The starting design is a 125-residue nanobody that sits against a helical face of its target, a lysozyme inhibitor LprI N-terminal domain-containing protein from an unclassified Bradyrhizobium. All structures and binding effects here are computed, not measured.

Target sequence: MRQATSNAGAGSSANHRQVLSLAAGVALLAGVTTAHAQSTGIASCDDFLTKYDACVVSKVPEAQRAMYKTQIDQTRKAWVDMAKNPSTKATMDATCKQTLDATKASLTAYGCSF

Starting nanobody: QVQLVESGGGSVQAGGSLRLSCAASGNIFYFQAIGWFRQGPGKEREGVASIILLVSSTYYTDSVKGRFTISQDNAKNTIYLQMNSLKPEDTAMYFCAGQFTFGKDLLLPRNYDYWGRGTQVTVSS

Backbone model:
Amino acid sequence: MRQATSNAGAGSSANHRQVLSLAAGVALLAGVTTAHAQSTGIASCDDFLTKYDACVVSKVPEAQRAMYKTQIDQTRKAWVDMAKNPSTKATMDATCKQTLDATKASLTAYGCSF
Amino acid sequence: QVQLVESGGGSVQAGGSLRLSCAASGNIFYFQAIGWFRQGPGKEREGVASIILLVSSTYYTDSVKGRFTISQDNAKNTIYLQMNSLKPEDTAMYFCAGQFTFGKDLLLPRNYDYWGRGTQVTVSS
């Protein structure tokens, strides 16, 4: 097995994810990204994305956060689309569990728990 | 459906550099990993470099470490392979490939589900 060389990604700047016309409301609290991350409908995928997003917000150094948020958002979009197709949907639980396994060492190095 | 198209191949003298591009026609994050592979004359296809897109972790075969760099540009849906200090032994058709479900070895061709058509790199002595 070839040995992995892990490197923190050098991100290009990433863009802001949302403008909330409803910012209004709540305020509060809320500020947490309850930005409405769309569910994939697959529990293992949603759990991973939620935890990874929390990891980025709390543990990843500020200079890299925007890049990781972009990667999470693009991945979520892809998984939502894959869940709409029965043939790709059938593989998604395994895919998301394997994604966790493949990414865990990098994320644990930041101090995140899964 | 996402397609991968390689570009940037060509001929170069030994010691020179080339940058290959792997452009995706849609959201490249449909793939979990992207890899660069090559096949030289009379040889089997072999892994060169790969990247796990979600965490930007990179992997290289030993013969290219220190000379080749894989990188991702999320805004352009593109993965690059910067190849420096090229040697005649690097002459090959280079392919970009995508992996939907992670295999254990990110440099094994059989773990990749989708393949571009390839771009030729020729390094003359």
């Amino acid at each position: 097995m070839r040995q992995a060389t892990s490197n923190a990604g050098a991100g290009s700047s990433a863009n802001h994810r949302q403008v909330l016309s409803l910012a209004a409301g709540v305020a509060l609290l809320a500020g947490v990204t309850t930005a409405h991350a769309q569910s994939t409908g697959i529990a293992s995928c949603d759990d991973f994305l939620t935890k990874y997003d929390a990891c980025v917000v709390s543990k990843v150094p500020e200079a890299q956060r925007a890049m990781y948020k972009t990667q999470i958002d693009q991945t979520r979009k892809a998984w939502v689309d894959m869940a709409k197709n029965p043939s790709t949907k059938a593989t998604m639980d395994a895919t998301c569990k394997q994604t966790l396994d493949a990414t865990k060492a990098s994320l644990t190095a930041y101090g995140c728990s899964f | 459906q996402v397609q991968l198209v390689e570009s940037g191949g060509g001929s170069v003298q030994a010691g020179g550099s080339l940058r290959l591009s792997c452009a995706a026609s849609g959201n490249i994050f449909y793939f979990q990993a992207i890899g660069w592979f090559r096949q030289g004359p009379g040889k089997e296809r072999e892994g060169v470099a790969s990247i796990i897109l979600l965490v930007s972790s990179t992997y290289y075969t030993d013969s290219v470490k220190g000379r080749f760099t894989i990188s991702q540009d999320n805004a352009k849906n593109t993965i690059y392979l910067q190849m420096n200090s090229l040697k005649p032994e690097d002459t090959a058709m280079y392919f970009c490939a995508g992996q939907f479900t992670f295999g254990k070895d990110l440099l094994l061709p059989r773990n990749y589900d989708y393949w571009g058509r390839g771009t030729q790199v020729t390094v003359s002595s």

Numbering runs sequentially along each chain, not by an antibody scheme. In the binder's CDR1 loop, Phe29 lies against target Gln71, Gln74 and Thr75, and Tyr30 against target Ala78, Asp81 and Met82. In CDR2, Leu54 nestles among target Phe48, Tyr52, Gln71, Ile72 and Thr75, with binder Val55 alongside. Phe102 of CDR3 covers target Gln98, Thr99 and Ala102. Hydrogen bonds from CDR2 and the framework converge on target Gln71. Each trial makes one substitution in the running best, which at first is this design.

Problem 1. Does p.Gly103Arg weaken or strengthen the binder's predicted grip on the target?

Solution. It strengthens it, and the variant becomes the running best. Neither glycine nor arginine at this CDR3 position touches the target consistently. Elsewhere, binder Leu54 stops packing against target Gln71, and binder Phe102 against target Thr99. The contacts do not explain the gain.

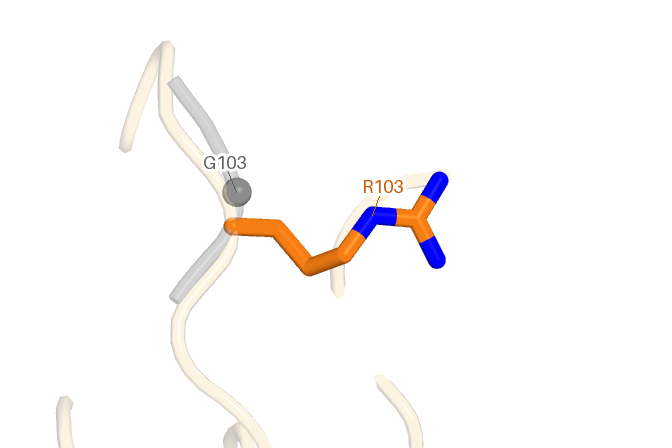
The site of p.Gly103Arg, with no target residue near enough to draw; close-ups show the old side chain in gray, the new in orange and any target residues in blue. The close-ups each come from a single predicted structure, whose polar contacts are dashed; the text follows the consensus of the predictions, so the two can differ.

Problem 2. Is p.Phe31Tyr a neutral change as far as binding goes?

Solution. No, it is predicted to be detrimental, so Phe31 stays. Neither ring makes a lasting contact with the target, but the binder's neighboring Tyr30 loses its hydrogen bond and packing with target Asp81. The added hydroxyl may act indirectly, by disturbing how CDR1 sits.

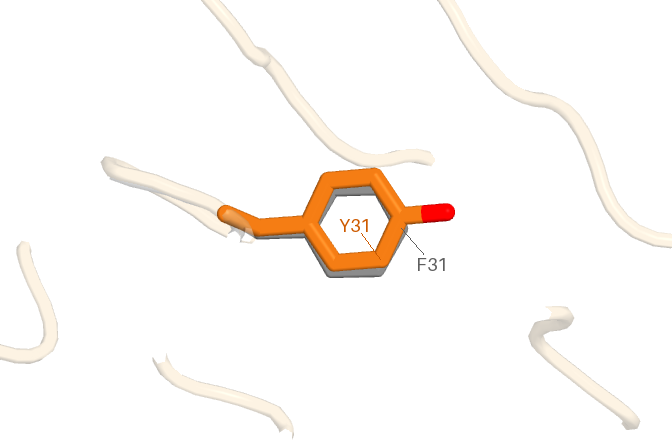
The site of p.Phe31Tyr, with no target residue within drawing range.

Problem 3. Say we put p.Leu54Glu into the binder. Gain, loss, or no real change in binding?

Solution. A large predicted loss, and Leu54 is retained. Leucine fits among target Phe48, Tyr52, Ile72 and Thr75, while its backbone hydrogen-bonds to target Tyr52 and Gln71. With glutamate, the binder cannot be placed reliably. A likely reason is that this mostly nonpolar pocket offers little to repay the cost of stripping water from a charged group.

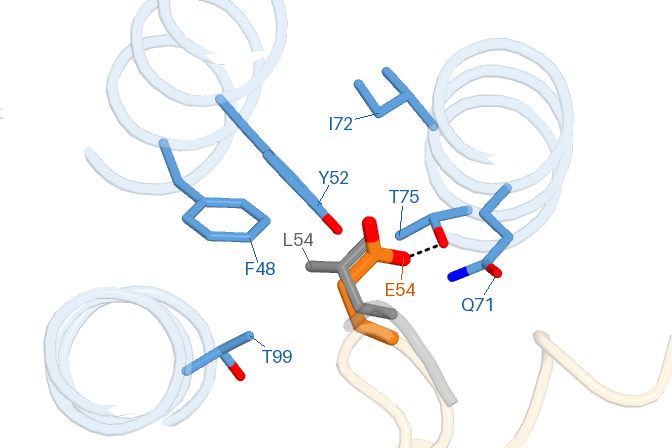
The p.Leu54Glu substitution among target Phe48, Tyr52, Gln71, Ile72, Thr75 and Thr99.

Problem 4. Consider p.Gln32Ile: keep or toss, binding-wise?

Solution. Keep; modelled binding improves, and Ile32 joins Arg103 in the running best. Both the old and new CDR1 side chains rest on target Thr95, so the contacts alone do not account for the difference. Possibly a nonpolar side chain is better suited to a spot near the ring of target Trp79.

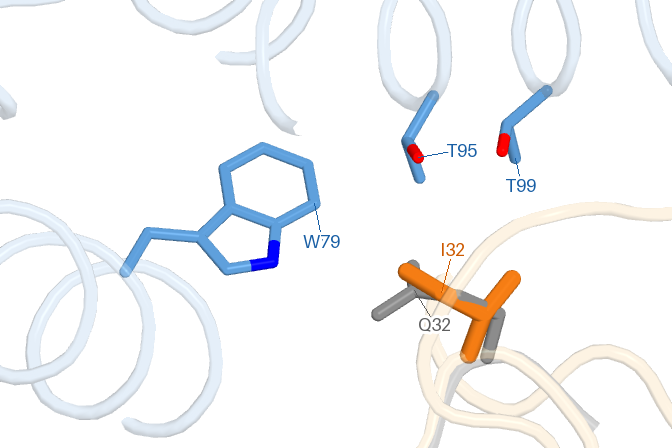
The p.Gln32Ile substitution beside target Trp79, Thr95 and Thr99.

Problem 5. What would you expect if p.Phe102Val were applied to the binder?

Solution. Expect weaker binding; the running best is unchanged. Phenylalanine spans target Gln98, Thr99 and Ala102, whereas valine no longer reaches Thr99. Packing also lapses between binder Tyr30 and target Asp81, and between binder Asn74 and target Gln71. Valine is still hydrophobic, which suggests that this stretch of helix also needs the breadth of the ring.

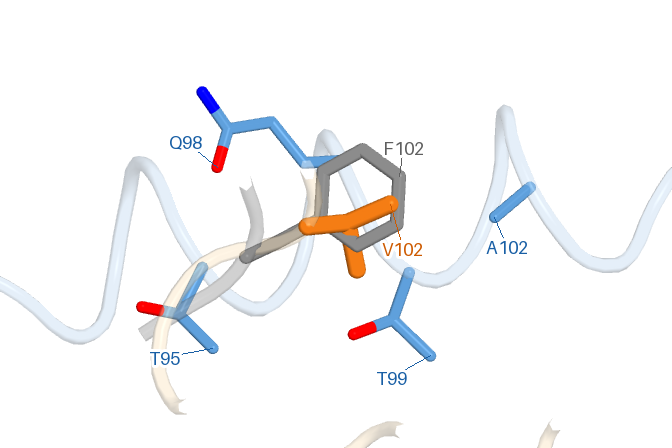
The p.Phe102Val substitution against target Thr95, Gln98, Thr99 and Ala102.

Problem 6. A short answer, please: what is the expected effect of p.Val55Leu on binding?

Solution. It is expected to diminish binding greatly, so Val55 remains. Valine touches target Tyr52, Thr103 and Leu107. Leucine, although larger, loses Leu107, and binder Asn74 no longer packs against target Gln71. Shape probably matters here: valine branches right next to the backbone, while leucine carries its bulk farther out, where it may fit poorly.

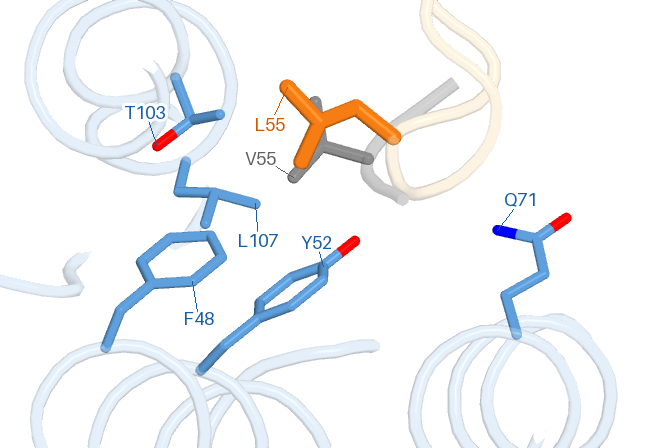
The p.Val55Leu substitution with target Phe48, Tyr52, Gln71, Thr103 and Leu107.

Problem 7. Would you say p.Ser56Pro weakens or strengthens the binder's hold?

Solution. It weakens the predicted hold severely and is discarded. Serine hydrogen-bonds to target Gln71, while proline finds no stable partner. The binder shifts on the target, its Leu53 and Leu54 lose their backbone hydrogen bonds to target Gln71, and Leu54 parts from target Ile72. Proline lacks both a hydroxyl and a backbone NH, and its ring restricts the backbone, so it plausibly distorts this whole turn of CDR2.

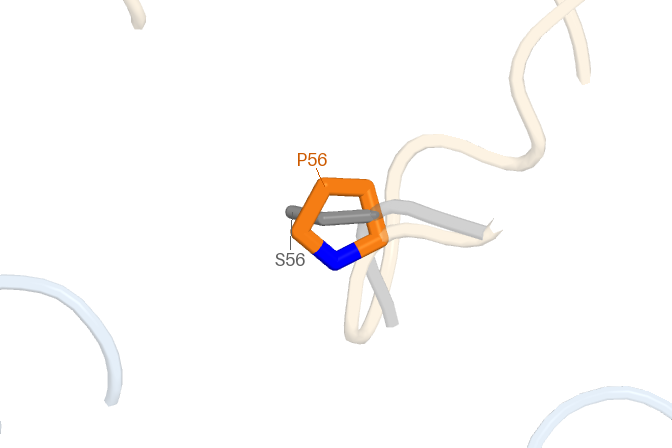
The site of p.Ser56Pro, with the earlier binder superimposed on the variant's pose and no target residue near enough to draw.

Problem 8. As far as binding goes, is p.Tyr30Gly neutral?

Solution. No, it is computed to be highly detrimental, and Tyr30 stays. Tyrosine covers target Ala78, Asp81 and Met82 and hydrogen-bonds to Asp81; glycine only grazes Ala78 and Met82. Binder Asn27, Ile32 and Phe100 pick up contacts with target Ala78, Gln98 and Met82, respectively, but binder Val55 loses target Tyr52 and binder Asn74 loses target Gln71. The new contacts apparently cannot replace the ring, and glycine may also loosen the loop.

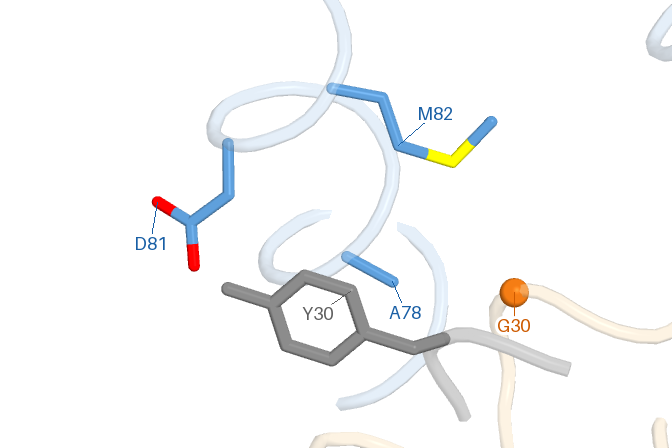
The p.Tyr30Gly substitution beside target Ala78, Asp81 and Met82.

Problem 9. Say we introduce p.Tyr30Arg instead. Gain, loss, or no real change?

Solution. A predicted loss, so tyrosine stays again. Arginine could in principle form a salt bridge with target Asp81, but none appears, and of tyrosine's partners it keeps only target Met82. Elsewhere the binder gains contacts with target Ala78 and Gln98, while its Leu54, Val55 and Asn74 lose packing against target Ile72, Tyr52 and Gln71, respectively. Read together with glycine, this suggests that a long side chain does part of the job, but a hydroxyl-bearing ring does it better.

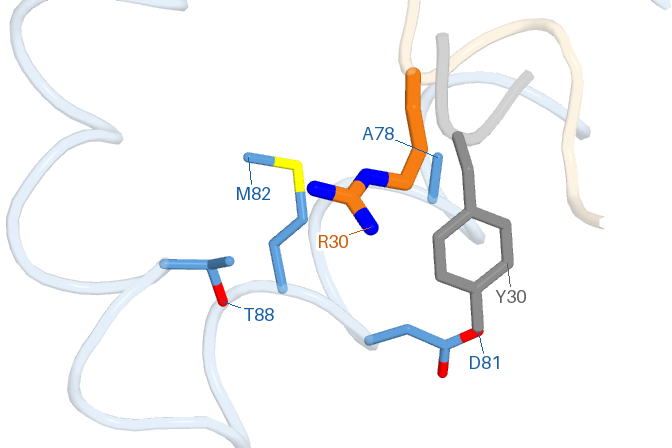
The p.Tyr30Arg substitution with target Ala78, Asp81, Met82 and Thr88.

Problem 10. Now p.Leu54Tyr: keep or toss?

Solution. Toss; predicted binding worsens sharply. In the running best, leucine is surrounded by target Phe48, Leu49, Tyr52, Ile72 and Thr75. Tyrosine yields no trustworthy arrangement of the complex, so there are no new contacts to read. Its rigid ring and polar tip may be more than the pocket can accommodate.

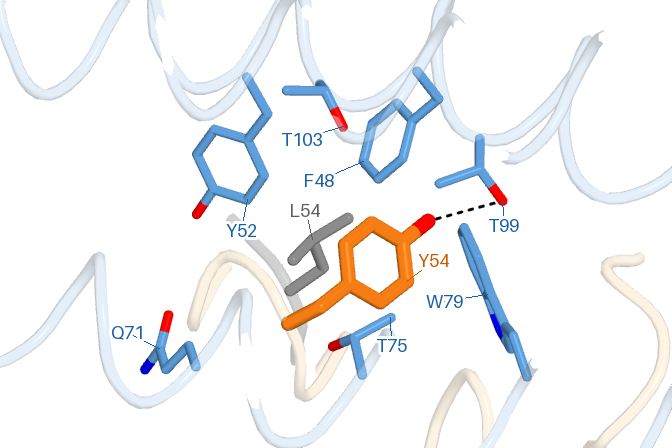
The p.Leu54Tyr substitution among target residues including Phe48, Tyr52, Gln71, Thr75 and Trp79.

Problem 11. What would you expect from a binder carrying p.Leu54Gln?

Solution. Expect much weaker binding; leucine is kept. Glutamine preserves the backbone hydrogen bonds to target Tyr52 and Gln71 and still meets target Phe48 and Thr75, but gives up packing with target Leu49, Tyr52 and Ile72. Binder Asn74 also lets go of target Gln71. Since glutamine is uncharged and close to leucine in size, the pocket seems to need leucine's nonpolar, branched end.

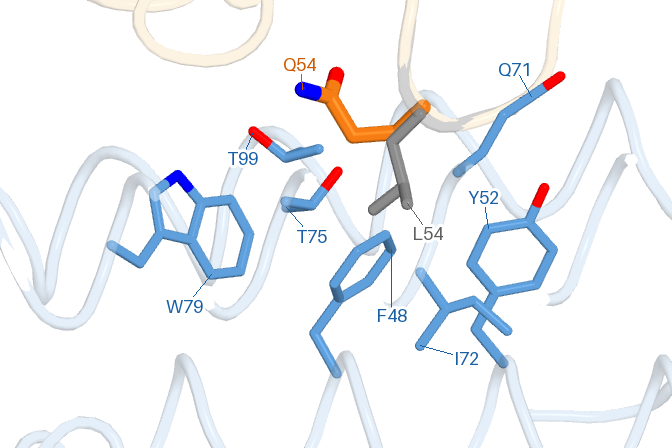
The p.Leu54Gln substitution among target residues including Phe48, Tyr52, Gln71, Ile72 and Thr75.

Problem 12. In brief, what is the expected effect of p.Phe29Ile?

Solution. It is expected to reduce binding drastically and is not carried forward. Phenylalanine lies across target Gln71, Gln74 and Thr75, and with isoleucine the binder's position becomes uncertain. Even polar side chains offer carbon surfaces to pack against, and a flat ring may cover these in a way that a shorter, branched side chain cannot.

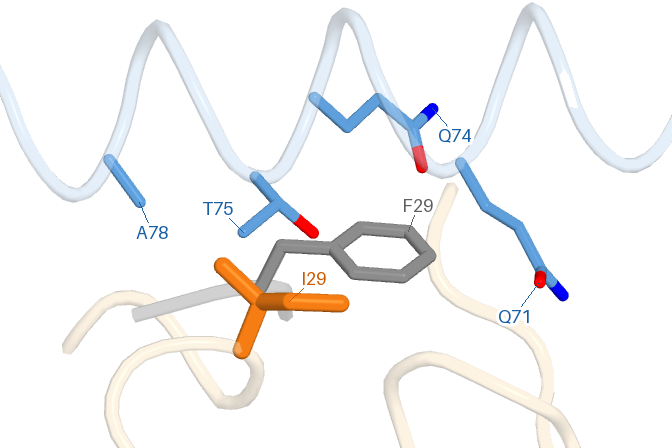
The p.Phe29Ile substitution against target Gln71, Gln74, Thr75 and Ala78.

Problem 13. Does p.Ser57Ile loosen or tighten the binder's grip?

Solution. It tightens the predicted grip, and Ile57 enters the running best. Serine, which hydrogen-bonds to target Ser106 in the starting design, by now only brushes it. Isoleucine packs against target Thr103, Ser106 and Leu107, and binder Val55 gains target Phe48. The added nonpolar contact appears to outweigh the loss of the backbone hydrogen bond from binder Leu54 to target Tyr52.

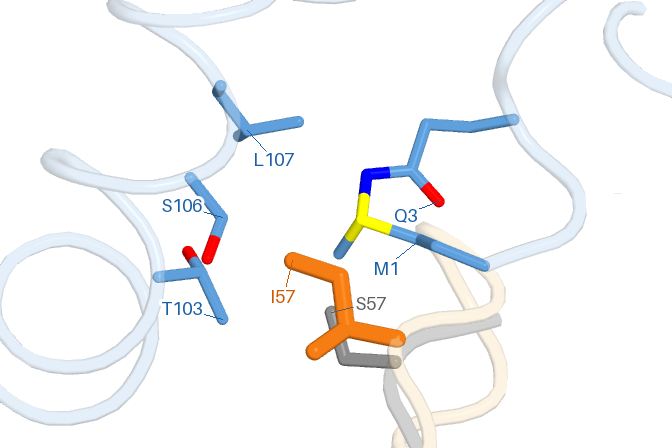
The p.Ser57Ile substitution with target residues including Thr103, Ser106 and Leu107.

Problem 14. Is p.Phe102Ser a neutral change for binding?

Solution. No, it is predicted to be very damaging, so Phe102 remains. The ring now lies along target Thr95, Gln98, Thr99 and Ala102, whereas the serine variant has no dependable placement. This fits the milder loss with valine, which presumably retains some of the nonpolar coverage that small, polar serine gives up.

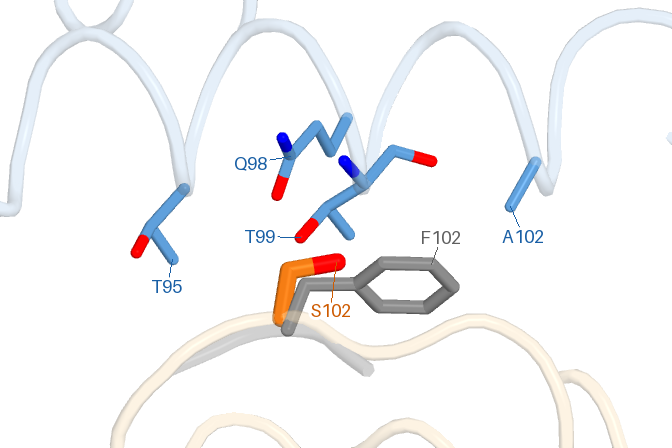
The p.Phe102Ser variant superimposed on the earlier design's pose, with target Thr95, Gln98, Thr99 and Ala102.

Problem 15. Suppose we build in p.Leu54His. Gain, loss, or no real change?

Solution. A large computed loss, and the running best stands. Histidine keeps target Phe48, Thr75 and the backbone bond to target Gln71, reaches target Trp79 and adds a hydrogen bond to Thr75. However, it loses target Leu49, Tyr52 and Ile72. Binder Ile32 also loses its contact with target Trp79, and binder Asn27 and Asn74 lose their hydrogen bonds to the target's Gln74 backbone and Gln71, respectively. A new hydrogen bond seems a poor exchange for a snug hydrophobic fit.

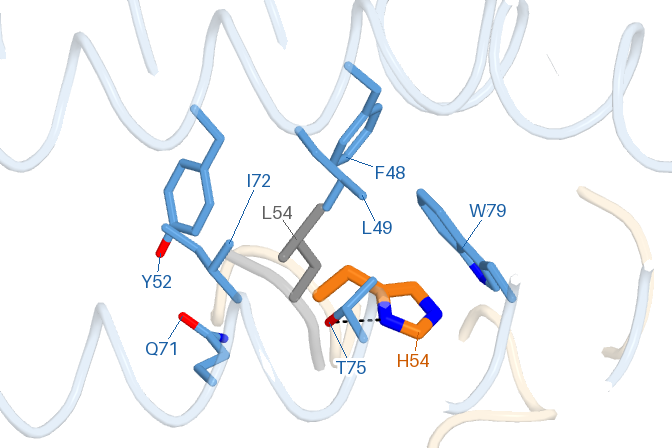
The p.Leu54His substitution among target Phe48, Leu49, Tyr52, Gln71, Ile72, Thr75 and Trp79.

Problem 16. Take p.Tyr59Trp: keep or toss, binding-wise?

Solution. Either; predicted binding is about the same, and the running best retains Tyr59. Tyrosine only skims target Ala102, and tryptophan only skims target Ala102 and Thr103, although binder Ile52 gains packing against target Thr99. This CDR2 position probably lies too near the rim for a larger ring to matter.

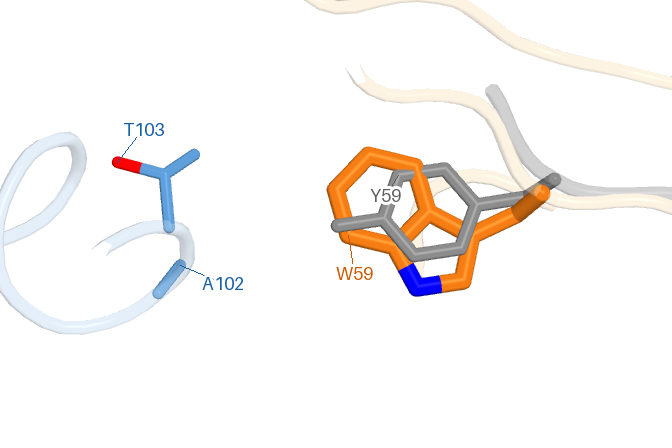
The p.Tyr59Trp substitution near target Ala102 and Thr103.

The best design overall carries p.Gln32Ile + p.Ser57Ile + p.Gly103Arg. It is predicted to bind far better than the starting design, and its interface is modelled with confidence.

Final nanobody: QVQLVESGGGSVQAGGSLRLSCAASGNIFYFIAIGWFRQGPGKEREGVASIILLVSITYYTDSVKGRFTISQDNAKNTIYLQMNSLKPEDTAMYFCAGQFTFRKDLLLPRNYDYWGRGTQVTVSS

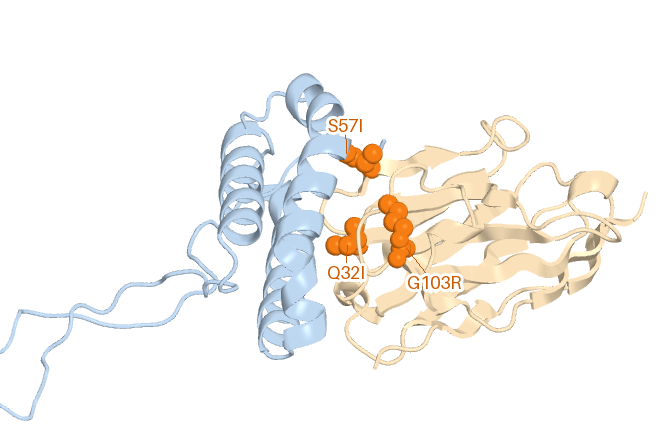
The whole final complex, with the target in pale blue, the binder in pale orange and the side chains that differ from the start as orange spheres.

For this target, the predictions favor closely fitted aliphatic side chains in CDR2. Binder Leu54 fills the pocket of target Phe48, Leu49, Tyr52, Ile72 and Thr75, while the binder's compact Val55 and its Ile57 extend the patch over target Thr103 and Leu107. Binder Ser56, Asn74 and the Leu54 backbone supply hydrogen bonds to target Gln71.

Around this core, the predictions favor aromatic rings on the binder: Phe29 against target Gln71, Gln74 and Thr75, Tyr30 against target Ala78, Asp81 and Met82, and Phe102 along the target helix from Thr95 to Ala102. They also prefer isoleucine to glutamine at binder position 32, beside target Trp79 and Thr95, and arginine to glycine at binder position 103, for reasons the contacts do not reveal. Binder position 59 accepts tyrosine or tryptophan.

The binder changes they disfavor are charged, polar or bulky aromatic residues at 54, leucine at 55, proline at 56, tyrosine at 31 and removal of the rings at 29, 30 or 102. Hydrophobicity alone does not appear to be enough: the side chain also needs the shape that its patch of the target accepts.